A surface made mostly of loops poses a mixed chemical problem: a binder has to cover greasy side chains while finding partners for charges and exposed backbone groups close by. Here that surface belonged to a bacterial MBL fold metallo-hydrolase, and the binder was a nanobody. Nothing below was measured; every structure and outcome was computed.

Target: MIIHTIHVGITQTNCYVVGCEETHEGVVIDPGGHPQRILKVVEESGLTIRYILNTHCHFDHMGANAEIVAATGAPLALHPAELPMLQARGGAALFGVQVNESPMPDIELEPGQVLKVGTLRFQVLHTPGHSPGSVTFYSEEEGVAFDGDVLFQMGIGRTDLPGGSFDTLMHSIREVLFTMPDETTIYSGHGPKTTVGHEKRSNPWLK

Starting nanobody: QVQLQESGGGLVQPGGSLRLSCAASGTLFRLLELGWYRQAPGKERELVASITAFGITNYAESVEGRFTISRDNVKNTLYLQMNSLKPEDTAMYYCRDIEGGSWGQGTQVTVSS

The two are predicted to dock like this:
Amino acid sequence: MIIHTIHVGITQTNCYVVGCEETHEGVVIDPGGHPQRILKVVEESGLTIRYILNTHCHFDHMGANAEIVAATGAPLALHPAELPMLQARGGAALFGVQVNESPMPDIELEPGQVLKVGTLRFQVLHTPGHSPGSVTFYSEEEGVAFDGDVLFQMGIGRTDLPGGSFDTLMHSIREVLFTMPDETTIYSGHGPKTTVGHEKRSNPWLK
Amino acid sequence: QVQLQESGGGLVQPGGSLRLSCAASGTLFRLLELGWYRQAPGKERELVASITAFGITNYAESVEGRFTISRDNVKNTLYLQMNSLKPEDTAMYYCRDIEGGSWGQGTQVTVSS
Repeated sequence: MIIHTIHVGITQTNCYVVGCEETHEGVVIDPGGHPQRILKVVEESGLTIRYILNTHCHFDHMGANAEIVAATGAPLALHPAELPMLQARGGAALFGVQVNESPMPDIELEPGQVLKVGTLRFQVLHTPGHSPGSVTFYSEEEGVAFDGDVLFQMGIGRTDLPGGSFDTLMHSIREVLFTMPDETTIYSGHGPKTTVGHEKRSNPWLK
Repeated sequence: QVQLQESGGGLVQPGGSLRLSCAASGTLFRLLELGWYRQAPGKERELVASITAFGITNYAESVEGRFTISRDNVKNTLYLQMNSLKPEDTAMYYCRDIEGGSWGQGTQVTVSS
């Protein structure tokens, strides 16, 4: 599995360019800003992009959707509960920030759906709480998950934005993410990667 | 990445007060969710208090009513006002950009009887 992490936009969102080593098919996860920087990584990696994925549709995760769709021709995929936020430009106005309008998704994700990227398989898991339609892209075979803003190293996603719920987020962490093997690497939407095992043991928000 | 520097720790008697500061540089401070954590010798780091970009606060039960977290978005500074200090508050105190994962170097608070 090829994984490139690109820090994008004013919030330094982790945009992931992920690819199959065998077929060079890939995905772009959460293109939140800096579209030319993302596209340079895609070109230099030699990846053919099969999906543009949003874990959720806050502005810092969707802000470059239009540019990446236009440049790659790849379908945009996200959970339909995120559509109100997507259509509101990811809530950028709450922060005094402007982002481009996103195209509508070509694919509305469903929990339990499997996305195939070359030989890679990503299970779509519903992990709400930070937002109502937050999803996690989980590769069991590779032992990795891209969870957006659900679980951080020594932190959790905020729940004070529209559609957020602390109790729902805690349920998603404990009953979805923490059912994965402890060695599973979590690629969060911000900050450093972590593991399920580390956060079970040490995360002060979850004790 | 944001860089964080704590200050204001020291030695204080029980019942005393301290004000911790955390200066931030390298990103848009007004957008950050920030927290104070502490670690006593031989213990895990624990959350003390947090504050969102919109000023919504959260406190550990052990410090609620005694500690106050605040932020100054003009000076790019996070504060922790600690009143009615107890010996169990003795720890290294860290500020953190909760989403971005950055830690400061810490400032020692020692409450001795």

Numbering runs sequentially along each chain, rather than by an antibody scheme. Each mutant was made from the best design so far, the incumbent, and compared with it.

The first mutant changed the binder's Leu31 to Phe in CDR1, where leucine packed against the target's Ile10 and Phe95. The edit was predicted to weaken binding and was dropped. The ring kept those partners and also reached the target's Val97, so its contacts do not explain the loss.

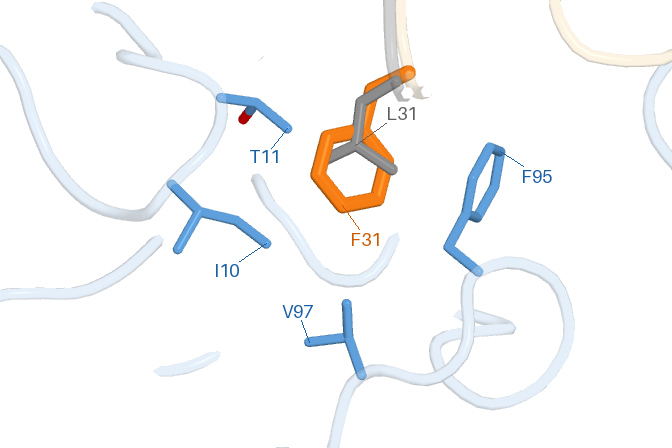
Leu31 to Phe, with the old side chain gray, the new one orange, and the target's Ile10, Thr11, Phe95 and Val97 blue. Only one of the repeated predictions is pictured each time, with dashes for its possible hydrogen bonds; the discussion ignores those that don't recur across predictions.

In CDR3, the binder's Gly101, which only grazed the target's Pro192, went to Gln. This was predicted to be damaging, and glycine stayed. Glutamine lay against the target's Gly191, but distant contacts changed too: the binder's Arg30 and Tyr37 lost their hydrogen bonds to the backbone of the target's Phe95 and Met154, respectively. Accommodating a side chain may have shifted the whole nanobody.

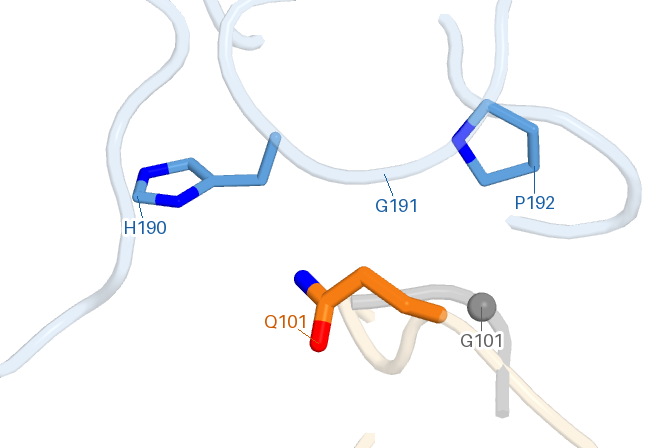
Gly101 to Gln beside the target's His190, Gly191 and Pro192.

Changing Gly101 to Val put a compact, branched group at the same light contact with Pro192. Binding was predicted to weaken greatly, and the edit was discarded. Valine packed on the target's Gly191 and Pro192, but the Tyr37 bond went again, as did one between the binder's Thr52 and the target's Asp160. Local packing apparently came at the expense of the wider fit.

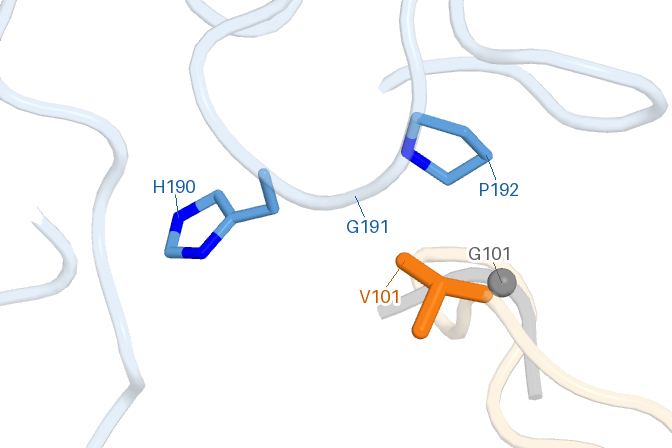
Gly101 to Val with the target's His190, Gly191 and Pro192.

Gly101 to Ser offered Pro192 a small polar neighbor. It was predicted to be severely damaging and was not kept. Serine rested on the proline, with the same distant losses as valine. That so small a residue did this suggests that glycine's backbone freedom mattered as well as its size.

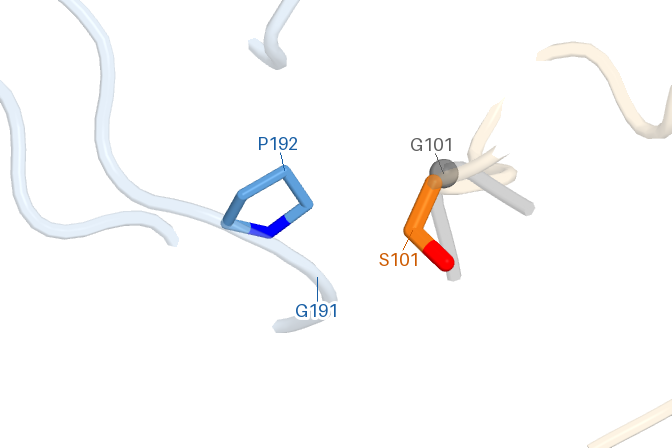
Gly101 to Ser near the target's Gly191 and Pro192.

With Gly101 to Asp, a negative charge arrived where glycine had brushed Pro192. The prediction was for much weaker binding, so the incumbent stood. Aspartate hardly met the target's Gly191 and Pro192, and the Tyr37 and Thr52 bonds disappeared again. Since neutral residues had done likewise, charge need not have been the cause.

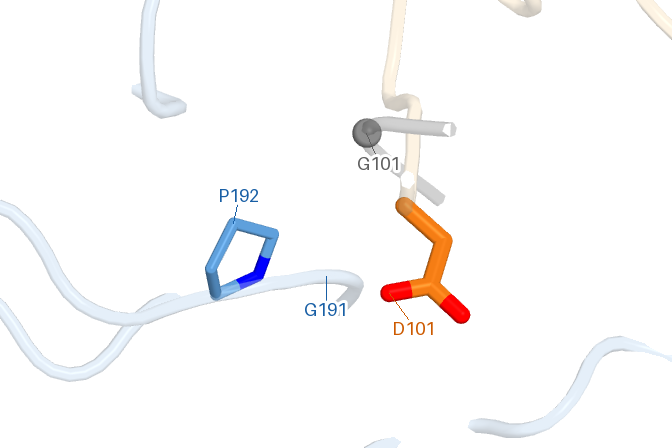
Gly101 to Asp near the target's Gly191 and Pro192.

Back in CDR1, the binder's Glu33, in only marginal contact with the target's Arg158, was changed to Tyr. This was predicted to strengthen binding, and the mutant became the incumbent. Tyrosine packed against the target's Arg158 and Trp205. An aromatic ring suits arginine's flat guanidinium group, and removing an acid from the vicinity of the target's Asp160 may also have helped.

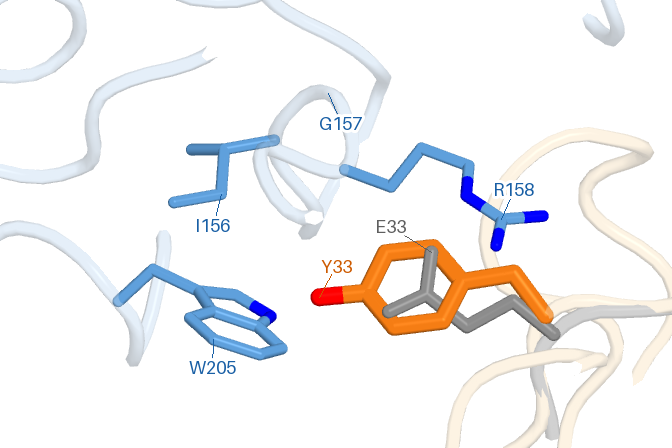
Glu33 to Tyr among the target's Ile156, Gly157, Arg158 and Trp205.

On that background, the binder's Ala53 went to Ser in CDR2, where alanine had skimmed the target's Phe95 and Arg158. The edit was predicted to be advantageous and was carried forward alongside Tyr33. The new hydroxyl hydrogen-bonded to Arg158, adding a polar partner with little bulk. That probably outweighed the contacts that the binder's Thr27 and Leu28 lost with the target's Ile10.

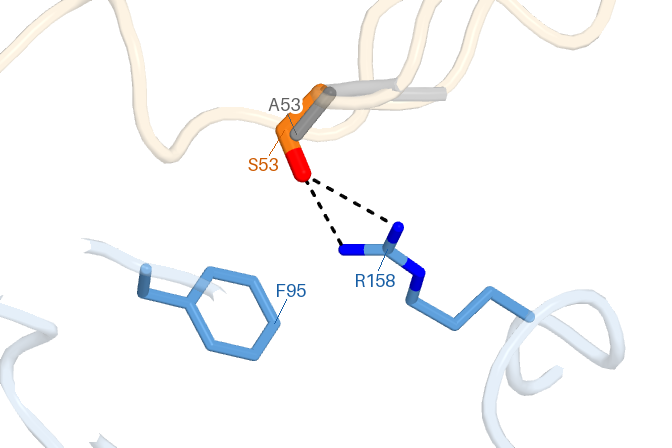
Ala53 to Ser with the target's Phe95 and Arg158.

Ser53 to Asp then replaced the hydroxyl bonded to Arg158 with a carboxylate. Binding was predicted to weaken, and serine was retained. Aspartate did form a salt bridge with the arginine, but it also pressed on the target's Phe95. Stripping water from a charge beside that nonpolar ring may have cost more than the bridge repaid.

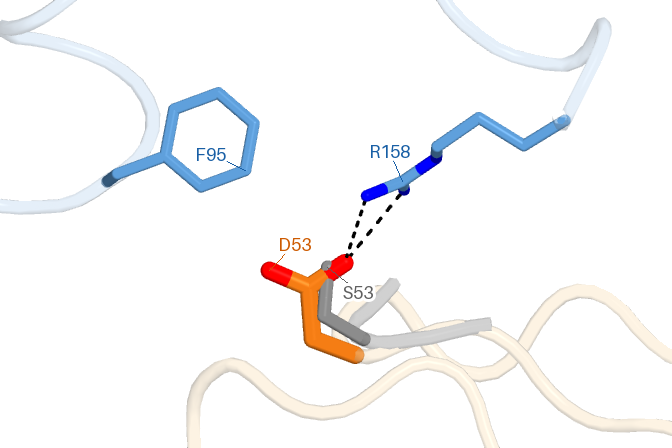
Ser53 to Asp with the target's Phe95 and Arg158.

Next door, the binder's Thr52 packed on the target's Arg158 and Asp160 and hydrogen-bonded to the latter. Changing Thr52 to Asn was predicted to be highly damaging, leaving the incumbent in place. Asparagine still bonded to Asp160 but no longer packed on Arg158, and the binder's Phe54 and Ile56 lost contact with the target's Leu94 and Asp160, respectively. Threonine's shape evidently helped to seat CDR2.

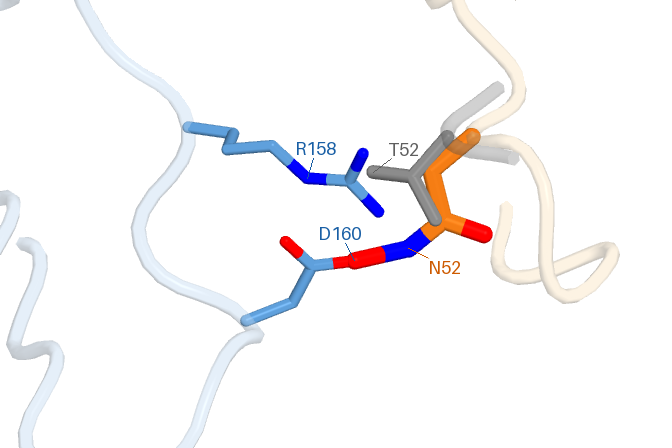
Thr52 to Asn beside the target's Arg158 and Asp160.

Ser53 to Phe exchanged the hydrogen-bond partner of Arg158 for a large ring. The mutant was predicted to bind more weakly and was set aside. The ring only grazed the target's Leu94 and Arg158, while the binder's Phe54 came away from Leu94 and Phe95. The added bulk seems to have displaced a useful neighbor without taking over its job.

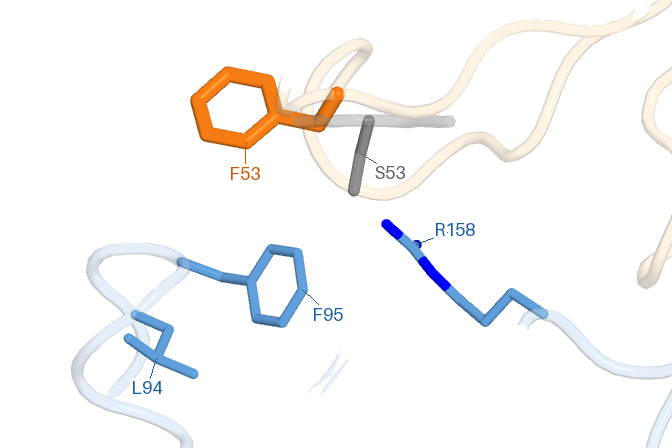
Ser53 to Phe with the target's Leu94, Phe95 and Arg158.

In CDR3, the binder's Gly100 lightly touched the target's His190, Gly191 and Pro192. Gly100 to Arg was predicted to be tolerated, with essentially no change, and was not adopted. Arginine reached the target's Thr11 and Gln12, hydrogen-bonding to the Thr11 backbone, while the binder's Trp103 lost its packing on the target's Met154. Gain and loss may have cancelled.

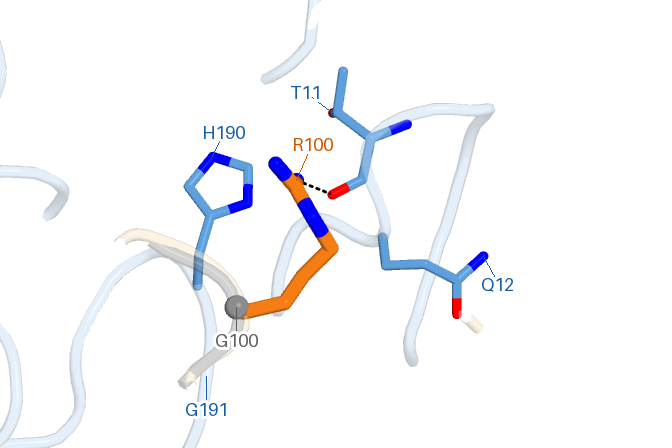
Gly100 to Arg with the target's Thr11, Gln12, His190 and Gly191.

Thr52 to Val kept threonine's shape but swapped the hydroxyl bonded to Asp160 for a methyl group. This was predicted to be damaging, and threonine stayed. Valine still packed on Arg158 and Asp160 but could not hydrogen-bond, and a backbone bond between the binder's Glu99 and the target's Gly191 also went. Shape alone was apparently insufficient.

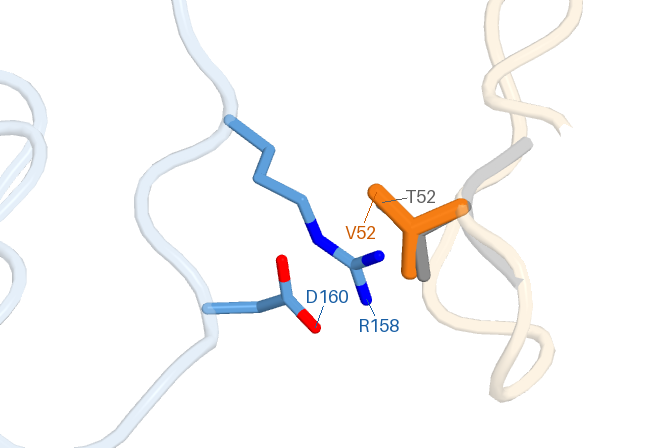
Thr52 to Val beside the target's Arg158 and Asp160.

Ser53 to Ile put a branched hydrocarbon in place of the hydroxyl that engaged Arg158. Predicted binding weakened sharply, and the edit was rejected. Isoleucine packed on the target's Phe95 and Arg158, but the hydrogen bond was gone, and the binder's Phe54 and Ile56 lost packing. As with phenylalanine, crowding of the loop was a likely cause.

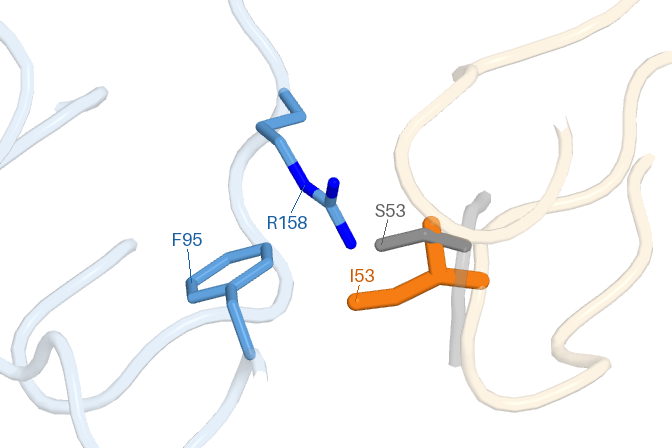
Ser53 to Ile with the target's Phe95 and Arg158.

Gly101 to Ile revisited the faint contact with Pro192, now with Tyr33 and Ser53 present. It was predicted to be very damaging, so glycine remained. Isoleucine packed on the target's Gly191 and Pro192, yet Tyr37 lost its bond to the Met154 backbone, as in every mutant at this position. The overall fit seemed to depend on glycine here.

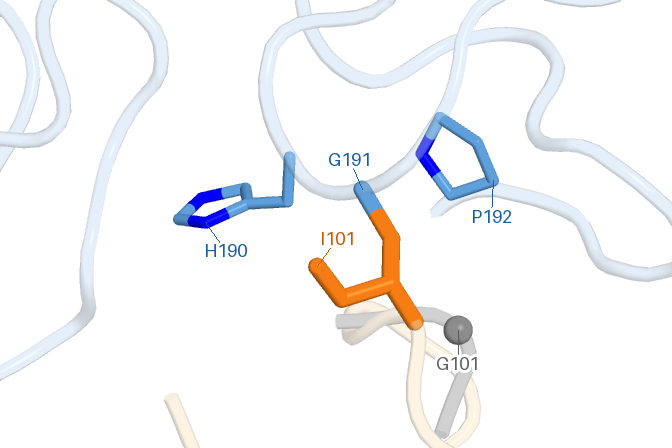
Gly101 to Ile with the target's His190, Gly191 and Pro192.

Thr52 to Ile introduced a longer, nonpolar side chain where threonine touched Arg158 and bonded to Asp160. This mutant was predicted to bind far more weakly and was not retained. Isoleucine kept only the packing on Asp160, and the binder's Phe54, Ile56 and Trp103 all lost contacts. Lacking both threonine's hydroxyl and its compact size probably explained why it fared worse than valine.

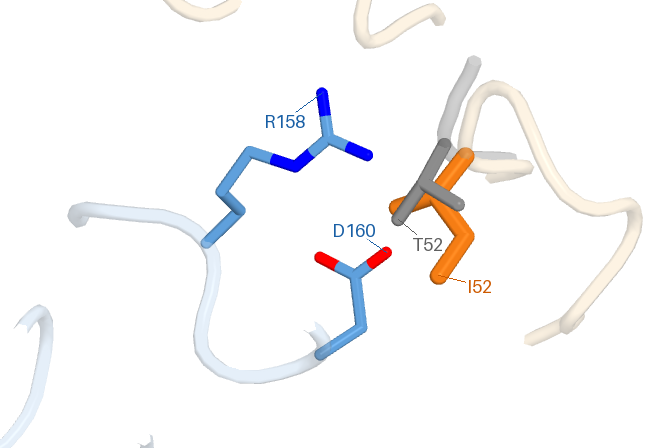
Thr52 to Ile beside the target's Arg158 and Asp160.

The best design overall carried Glu33 to Tyr and Ala53 to Ser. It was predicted to bind much more strongly than the starting nanobody, with a confidently modelled interface.

Final nanobody: QVQLQESGGGLVQPGGSLRLSCAASGTLFRLLYLGWYRQAPGKERELVASITSFGITNYAESVEGRFTISRDNVKNTLYLQMNSLKPEDTAMYYCRDIEGGSWGQGTQVTVSS

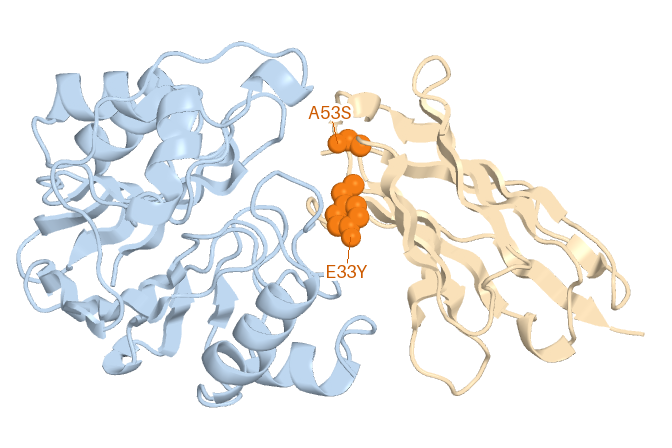
The final complex, with the target pale blue, the binder pale orange, and the changed side chains as orange spheres.

The predictions favored a binder that surrounded the target's Arg158 and Asp160 with closely fitting, uncharged side chains: an aromatic tyrosine at binder position 33, threonine at 52 for both shape and hydrogen bonding, and a small serine at 53. Nearby, the binder's Leu31 and Phe54 covered the target's nonpolar patch of Ile10, Leu94, Phe95 and Leu161.

The rest of the modelled interface relied on residues that were never varied. The binder's Tyr37, Leu47 and Ser50 met the target's Pro204 and Trp205 region, Trp103 packed on Met154, and Glu99 lay against Phe152 and His190. The binder's Arg30, Tyr37 and Arg96 supplied hydrogen bonds to exposed target backbone at Phe95, Gln153 and Met154.

Binder position 100 accepted arginine without benefit. The predictions disfavored phenylalanine at 31, bulk or negative charge at 53, and every replacement tried for Thr52 or Gly101. An added local contact was seldom worthwhile when it disturbed the fit elsewhere.